Mutating an antibody against a Halococcus HTH protein

The target was an HTH domain-containing protein from Halococcus thailandensis: MIPVTEERDDEGQYSSSWSEADFLEALREFDGVAGTRDVAERVGCSRKTAYRWLTDLAEKNEIDQRTAGRELIWLLAEDG

The starting antibody Fv, numbered sequentially along each chain, was: VH: EVKLQQSGAELVKPGASVKLSCTASGFSDNNYNIHWVKQRPGQGLEWIGRISPSNGVTKYDPKFQGKATITVDMYSNIAYLRLTSLTSEDTAVYYCGRLIPLYGSDLWGAGTTVTVSS VL: DIELTQSPSSVPVTLGESVSISCRSSTSLPSEDVYSLLYWFLQRPGQSPQLLIYYEENRFSGVSDRFSGSGSGTDFTLRISRVEAGDFGVYYCLQNFLNLYTFGSGTKLEIK

Structure prediction before any mutation:
């Protein structure tokens, strides 16, 4: 669980420093495509924290994770 | 109550195919991936692959390419694991699960035993 | 192919003692922006696995503080303090690396 303060659990979801929305909004600010470092800097968290949040969003199929060579990028999912 | 309900035990012959089911019930949303895991008798866990129920997209461990096919019926929220060309190596318990519970508990089915015998 | 090797494969333990279990990944990290995400599960005899630790060090809700996880990169450790009867079973690490999941080889914790 990325939220240290249980932002997303059914009972304590408002106690985290960050939320899913913060990471989705950061991606939107990069026109839907960004690397982990850029998202982390925009949100104000460590790269590891951003990686964990973005991985959670990808597991929920709200974003995609891609590699291009040795670069990892995150993409907002498009409607089908 | 949230649960994953797996189909019953299967006794099958070598060379046949089998299709196992995993029914999600009590869920308020279905955008989490469903994973399939194999465990041979007395052996460890092996990740087979997973499927997104919302769009049917899959990912597999390369060892199971050509052996396993994961599908979902998006209308009924039932995930399936199809195993083909069965051999004694396919005798195992097969679990479905939401292994990585982002909010709430991890959730595992009780497992379906497949026995391949002549 | 990614392999997660756990050691020891089996360890007899006296109740009340502490034990450490290691998990080593063969993964080669392609950049500093990519991480191995590691989880620990316990499978008690005859049961489905259950989650203990997520993201290397975070205890899942309801898991005793006798369990602690550590490590990064390719080397990870689960420590169990003051082992109780309910702690016996097989422990597995699970790695998520770029949406590919791999279970470790397993460590059986058994009564000495």
């Amino acid at each position: 669980m990325i939220p240290v303060t249980e932002e997303r659990d059914d009972e304590g979801q408002y106690s985290s420093s960050w939320s899913e929305a913060d990471f989705l909004e950061a991606l939107r600010e990069f026109d839907g495509v960004a690397g982990t470092r850029d998202v982390a800097e925009r949100v104000g968290c460590s790269r590891k924290t951003a990686y964990r949040w973005l991985t959670d969003l990808a597991e929920k199929n709200e974003i995609d994770q891609r590699t291009a060579g040795r670069e990892l990028i995150w993409l907002l999912a498009e409607d089908g | 109550e949230v649960k994953l309900q797996q189909s019953g035990a299967e006794l099958v012959k070598p060379g046949a195919s089998v299709k196992l089911s995993c029914t999600a019930s009590g869920f308020s949303d279905n955008n989490y991936n469903i994973h399939w895991v194999k465990q041979r008798p007395g052996q460890g866990l092996e990740w087979i692959g997973r499927i997104s129920p919302s769009n049917g997209v899959t990912k597999y461990d390369p060892k199971f390419q050509g052996k396993a096919t994961i599908t979902v019926d998006m209308y009924s929220n039932i995930a399936y694991l199809r195993l083909t060309s069965l051999t004694s190596e396919d005798t195992a318990v097969y679990y479905c699960g939401r292994l990585i519970p982002l909010y709430g508990s991890d959730l595992w089915g009780a497992g379906t035993t497949v026995t391949v015998s002549s | 192919d990614i392999e997660l090797t756990q050691s020891p494969s089996s360890v007899p333990v006296t109740l009340g003692e502490s034990v450490s279990i290691s998990c080593r990944s063969s993964t080669s990290l392609p950049s500093e922006d990519v991480y191995s995400l590691l989880y620990w599960f316990l499978q008690r005899p005859g049961q489905s696995p259950q989650l203990l630790i997520y993201y290397e060090e975070n205890r899942f809700s309801g898991v005793s503080d006798r369990f602690s996880g550590s490590g990064s990169g390719t080397d990870f450790t689960l420590r169990i303090s003051r082992v109780e009867a309910g702690d016996f079973g097989v422990y597995y690490c699970l790695q998520n690396f770029l949406n590919l999941y791999t279970f470790g080889s397993g460590t059986k914790l058994e009564i000495k």

All structures and binding effects here were computed, not measured, and may be mistaken.

For the first step, light-chain Asp33→Tyr and Tyr35→Glu, predicted affinity declined sharply. In the starting design, Asp33 touched the target's Thr36, while Tyr35 lay against its Arg47, Lys48 and Tyr51. The variant could not be placed reliably, so losing that broad aromatic contact was only a possible cause. The starting design remained the template, the best design so far.

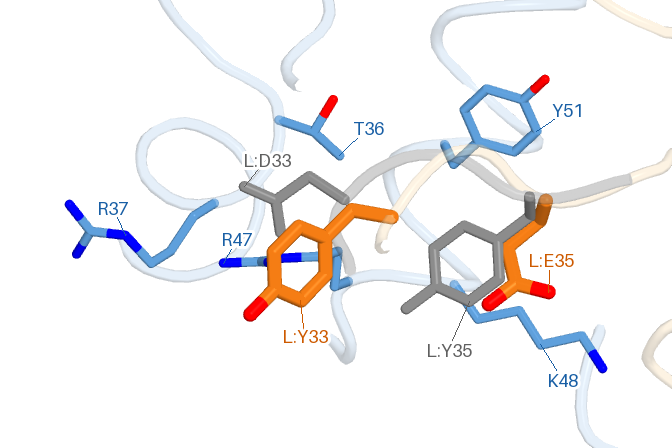
Light-chain Asp33→Tyr and Tyr35→Glu near target Thr36, Arg47, Lys48 and Tyr51, with old side chains gray, new ones orange and the target blue. Each close-up shows one of several predicted models, with close polar atoms joined by dashes; some don't hold up in repeat predictions, and the text doesn't count them.

When heavy-chain Asn31→Tyr and light-chain Tyr101→Glu were applied, binding was expected to weaken greatly. Asn31 had made a backbone hydrogen bond to the target's Asn61, and Tyr101 had bonded to its Glu59. No trustworthy pose emerged, though a glutamate facing Glu59 would plausibly be repelled.

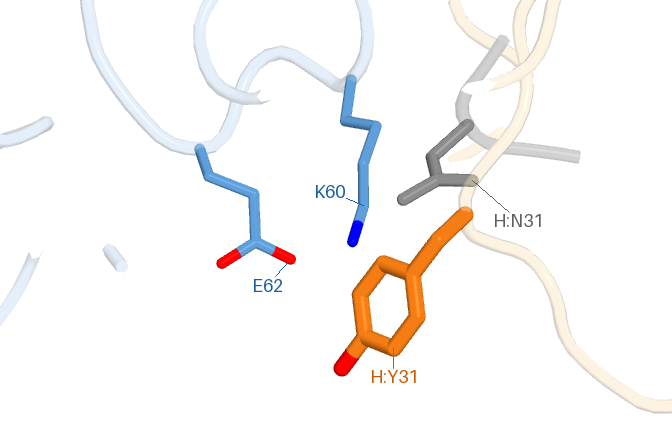
Heavy-chain Asn31→Tyr near target Lys60 and Glu62.

Heavy-chain Tyr103→Val with light-chain Tyr101→Leu appeared detrimental to modelled binding. Tyr103 had only grazed the target's Glu20 and Trp53, and neither new residue held a contact in the shifted pose. Leucine cannot replace Tyr101's hydrogen bond to Glu59, which may have mattered.

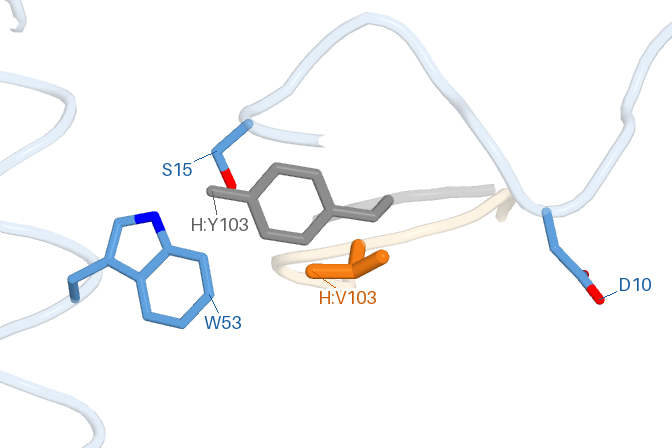
Heavy-chain Tyr103→Val near target Asp10, Ser15 and Trp53, with the old binder overlaid on the new pose.

Between the template and the variant with heavy-chain Tyr103→Thr and light-chain Val34→Ile, the better predicted binder was the variant. Thr103, in CDR-H3, brushed the target's Glu20, Asp56 and Lys60, while Ile34 rested on its Leu72 as valine had. A small polar residue may suit those charged neighbours, and a larger aliphatic one the leucine, but neither was tested alone. This became the template.

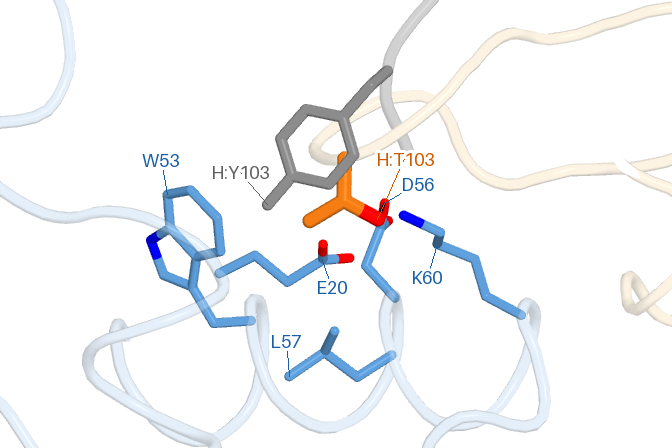
Heavy-chain Tyr103→Thr near target Glu20, Trp53, Asp56 and Lys60, with the old binder overlaid on the new pose.

With heavy-chain Gly104→Ser and light-chain Asp33→Asn, computed affinity fell steeply. In the new template, Asp33 formed a salt bridge with the target's Arg47. Neutral asparagine lost it and the pose moved, suggesting that the charge mattered. Neither Gly104 nor its replacement steadily touched the target.

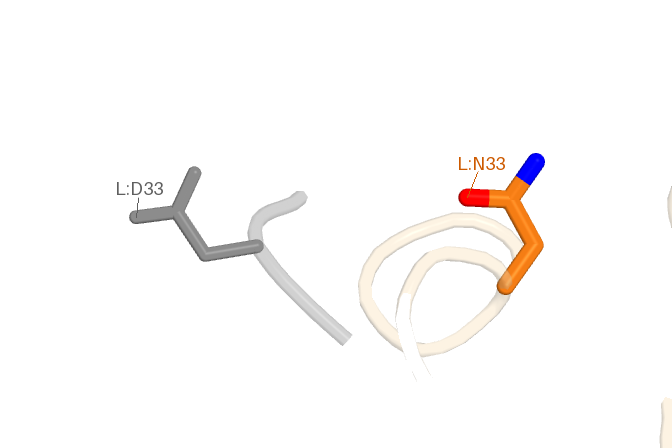
Light-chain Asp33→Asn, with the old binder overlaid on the new pose and no target residue close enough to draw.

Once heavy-chain Pro101→Ile and Leu102→Phe were introduced, binding was predicted to weaken. Ile101 gained a backbone hydrogen bond to the target's Asp56, and Phe102 kept leucine's contacts with Arg52, Trp53 and Asp56. However, the antibody shifted, and light-chain Glu32 and Asp33 both lost their salt bridges to the target's Arg47, perhaps outweighing the gains.

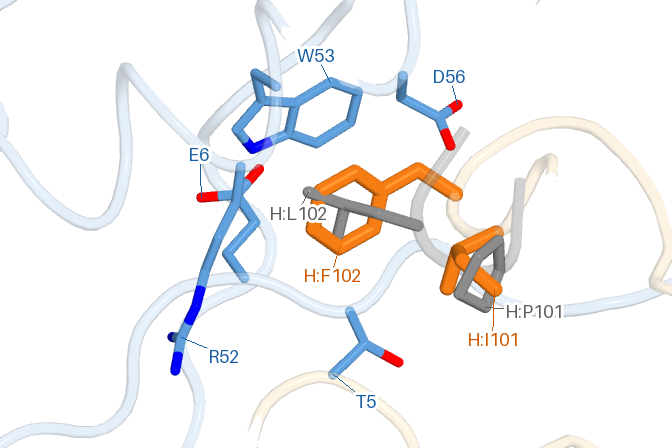
Heavy-chain Pro101→Ile and Leu102→Phe near target Arg52, Trp53 and Asp56.

Heavy-chain Ser54→Asn with light-chain Glu56→Asp looked inconsequential for predicted binding. Asn54 sat more closely against the target's Asn61, and the shorter acid still bridged its Lys48 and Arg52, so either carboxylate seemed to serve. The template stayed unchanged.

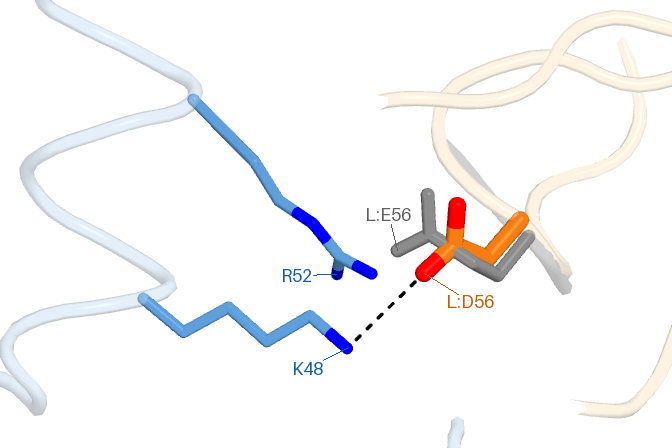
Light-chain Glu56→Asp near target Lys48 and Arg52.

Of the template and the light-chain Glu32→Gln, Tyr55→Glu variant, the model favored the template by far. Gln32 gave up the salt bridge to the target's Arg47. Tyr55 had lain against the target's Arg52 and Asp56, hydrogen bonding to both, whereas glutamate engaged only Arg52. The pose changed, and heavy-chain bonds to the target's Glu59 and Asn61 broke too.

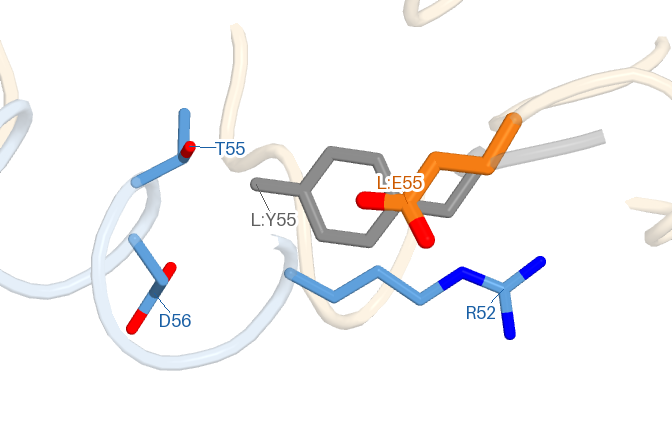
Light-chain Tyr55→Glu near target Arg52, Thr55 and Asp56.

For heavy-chain Ile100→Phe with light-chain Tyr55→Glu, predicted affinity dropped heavily. Ile100 had nestled against the target's Glu59 and Lys60, but phenylalanine found no stable contact in the displaced pose. Glu55 again paired with the target's Arg52, while light-chain Glu57 lost its own bridge to it, so the added acid may merely have traded one ion pair for another.

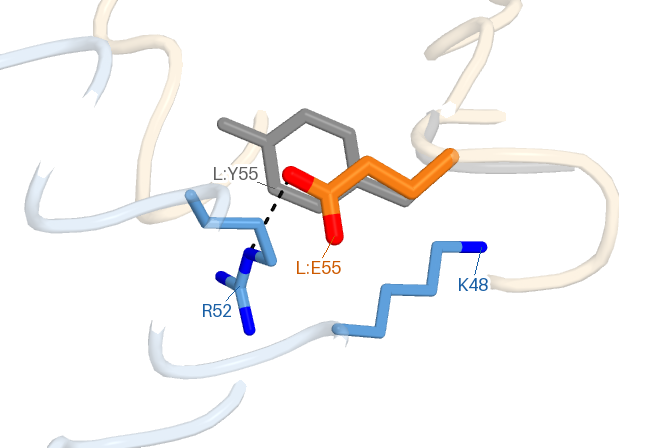
Light-chain Tyr55→Glu near target Lys48 and Arg52, with the old binder overlaid on the new pose.

When light-chain Asn58→Gly and Leu98→Asn were applied, modelled binding stayed about the same. Both positions were peripheral: Asn58 had skimmed the target's Arg52, and Leu98 its Tyr51, Gln65 and Leu72. Only the light touch on Gln65 survived. Heavy-chain Arg50 gained a salt bridge to the target's Glu59, while light-chain Tyr35 lost a backbone bond to Tyr51. Neither mutation was kept at this step.

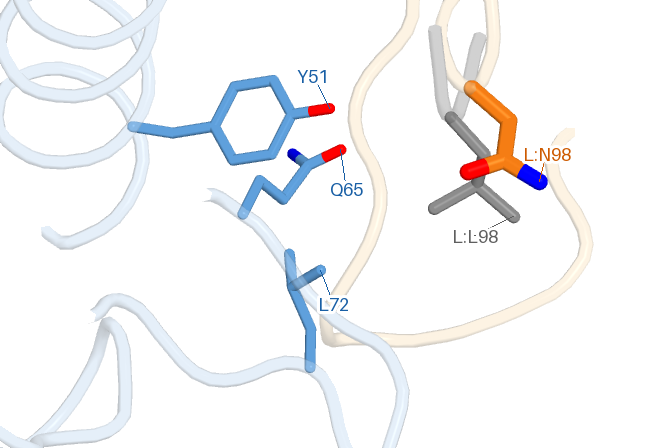
Light-chain Leu98→Asn near target Tyr51, Gln65 and Leu72.

Heavy-chain Ser54→Tyr with light-chain Glu56→His appeared highly detrimental in the prediction. Tyr54 leaned on the target's Asn61, but His56 lost both salt bridges to its Lys48 and Arg52, and the pose shifted. Since aspartate had been tolerated there, the missing charge was a likely cause, though tyrosine's bulk could have contributed.

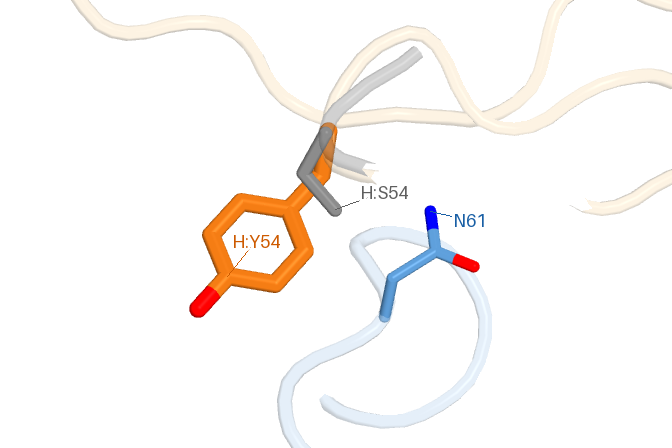
Heavy-chain Ser54→Tyr near target Asn61, with the old binder overlaid on the new pose.

Comparing the template with the heavy-chain Asn33→Tyr, light-chain Asn99→Gly variant, the better predicted binder was the template. Tyr33 covered the target's Ala58, Glu59 and Asn61 and kept a backbone bond, but lost asparagine's side-chain bonds to the latter two. Gly99 lost the bond to the target's Gln65. Extra packing apparently did not repay those polar contacts.

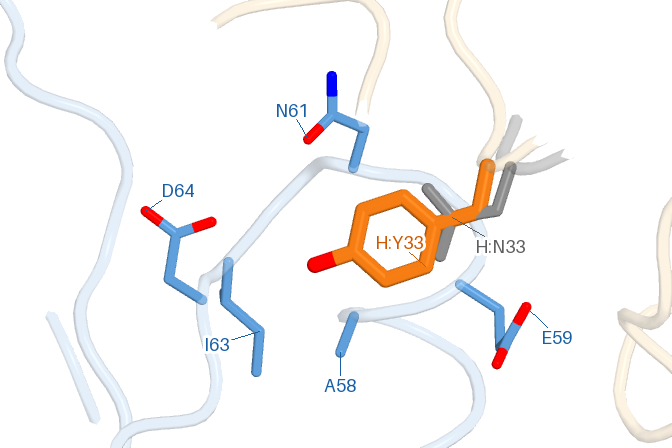
Heavy-chain Asn33→Tyr near target Ala58, Glu59 and Asn61.

With light-chain Glu32→Trp and Ile34→Thr, computed affinity declined sharply. In an altered pose, Trp32 met the target's Arg70 in place of Arg47, and Thr34 left Leu72 for a faint contact with Ala68. Losing both an ion pair and a hydrophobic contact probably loosened CDR-L1.

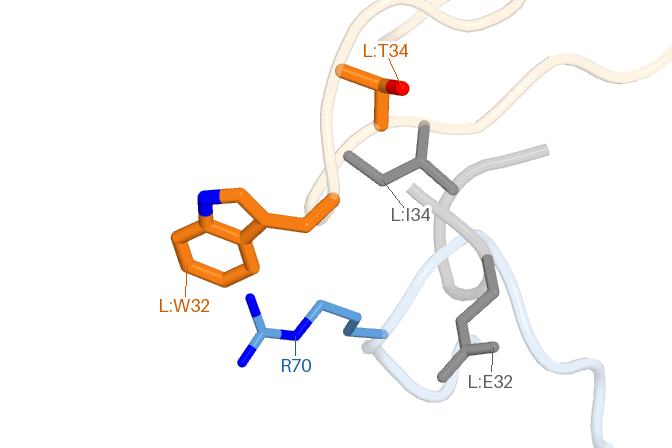
Light-chain Glu32→Trp and Ile34→Thr near target Arg70, with the old binder overlaid on the new pose.

When heavy-chain Pro101→Arg and Gly104→Arg were applied, binding was expected to weaken greatly. Arg101 formed a salt bridge with the target's Asp56, which proline had scarcely reached, and Arg104 made no lasting contact. The contacts did not explain the decline, though proline and glycine may help shape CDR-H3.

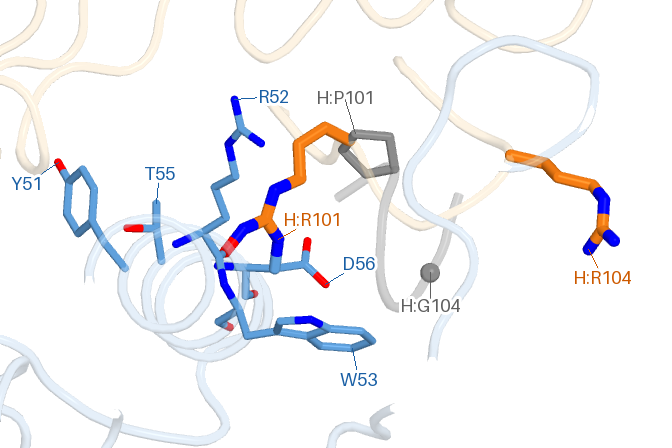
Heavy-chain Pro101→Arg and Gly104→Arg near target Arg52, Trp53 and Asp56.

Heavy-chain Tyr32→Phe with light-chain Asn58→Gly appeared beneficial to predicted binding. Phe32 grazed the target's Glu59, Lys60 and Asn61 as tyrosine had, and Gly58 dropped its slight contact with Arg52. Nearby, heavy-chain Asn31 gained packing and another hydrogen bond with the target's Asn61. That may have outweighed heavy-chain Asn33 losing a bond to Glu59 and Asp29 approaching the target's like-charged Glu62. The pair joined the template, with neither mutation isolated as the cause.

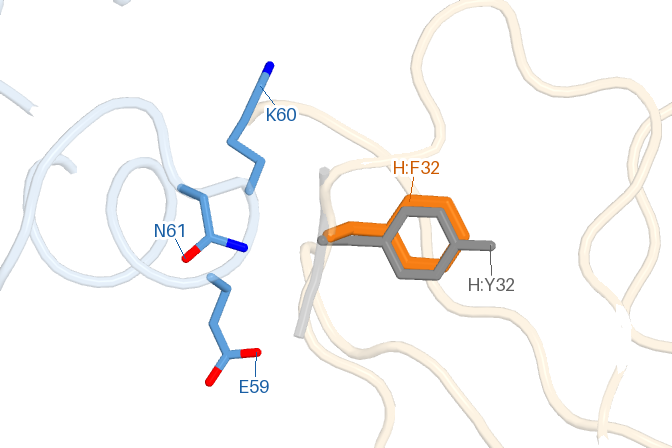
Heavy-chain Tyr32→Phe near target Glu59, Lys60 and Asn61.

Of the template and the light-chain Ser31→Thr, Tyr55→Asp variant, the template was by far the better predicted binder. Thr31 pressed closer to the target's Arg70, and Asp55 bridged its Lys48 and Arg52 but abandoned Asp56. The pose moved, and heavy-chain Asn31 lost its bonds to the target's Asn61. As with glutamate, an acid seemed a poor substitute for a ring spanning both basic and acidic residues.

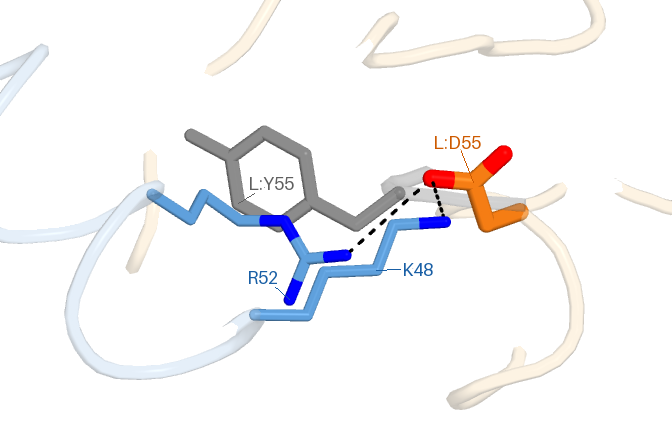
Light-chain Tyr55→Asp near target Lys48 and Arg52, with the old binder overlaid on the new pose.

For heavy-chain Leu99→Phe with light-chain Arg59→Ser, predicted affinity fell steeply. The original residues had only marginal contacts, with the target's Glu59 and Asp10 respectively. The variant had no reliable pose, leaving the decline unexplained.

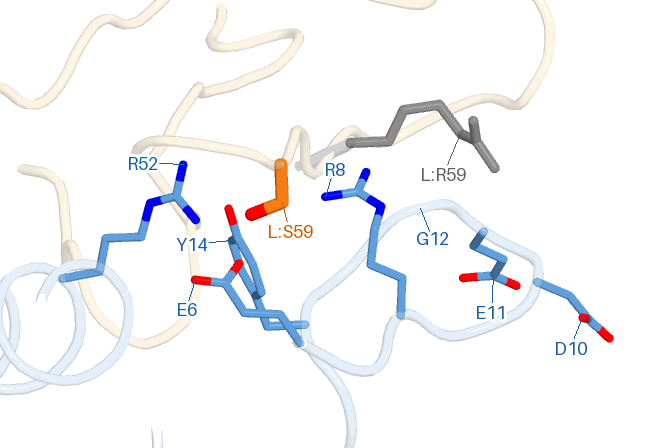
Light-chain Arg59→Ser near target Arg8, Asp10 and Glu11, with the variant overlaid on the earlier pose.

The best design carried heavy-chain Tyr32→Phe and Tyr103→Thr plus light-chain Val34→Ile and Asn58→Gly, and was predicted to bind far better than the start: VH: EVKLQQSGAELVKPGASVKLSCTASGFSDNNFNIHWVKQRPGQGLEWIGRISPSNGVTKYDPKFQGKATITVDMYSNIAYLRLTSLTSEDTAVYYCGRLIPLTGSDLWGAGTTVTVSS VL: DIELTQSPSSVPVTLGESVSISCRSSTSLPSEDIYSLLYWFLQRPGQSPQLLIYYEEGRFSGVSDRFSGSGSGTDFTLRISRVEAGDFGVYYCLQNFLNLYTFGSGTKLEIK

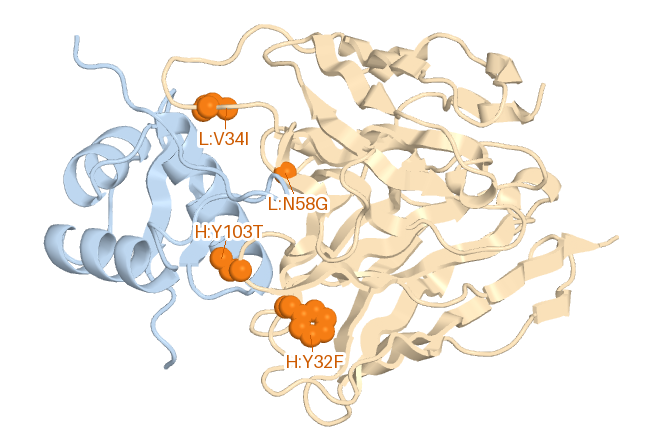
The final complex, with the target pale blue, the antibody pale orange and mutated side chains as orange spheres.

Overall, the predictions favored light-chain acids facing the target's basic residues: positions 32 and 33 for Arg47, 56 for Lys48 and Arg52, and 57 for Arg52. They also favored light-chain tyrosines at 35 and 55 along that helix, an aliphatic residue at 34 against the target's Leu72, and Asn99 bonding to its Gln65.

Around the target's Glu59 and Asn61, the favored partners were hydrogen bonders: heavy-chain Asn31, Asn33, His35 and Ser52, and light-chain Tyr101. The target's Trp53 to Lys60 stretch suited heavy-chain Ile100 and Leu102 for packing, with Thr103 hydrogen bonding to Asp56 and Lys60 in the final model. Though mutations always came in pairs, the predictions argued against neutralizing the light-chain acids, swapping contact tyrosines for acids, or adding bulk to CDR-H3.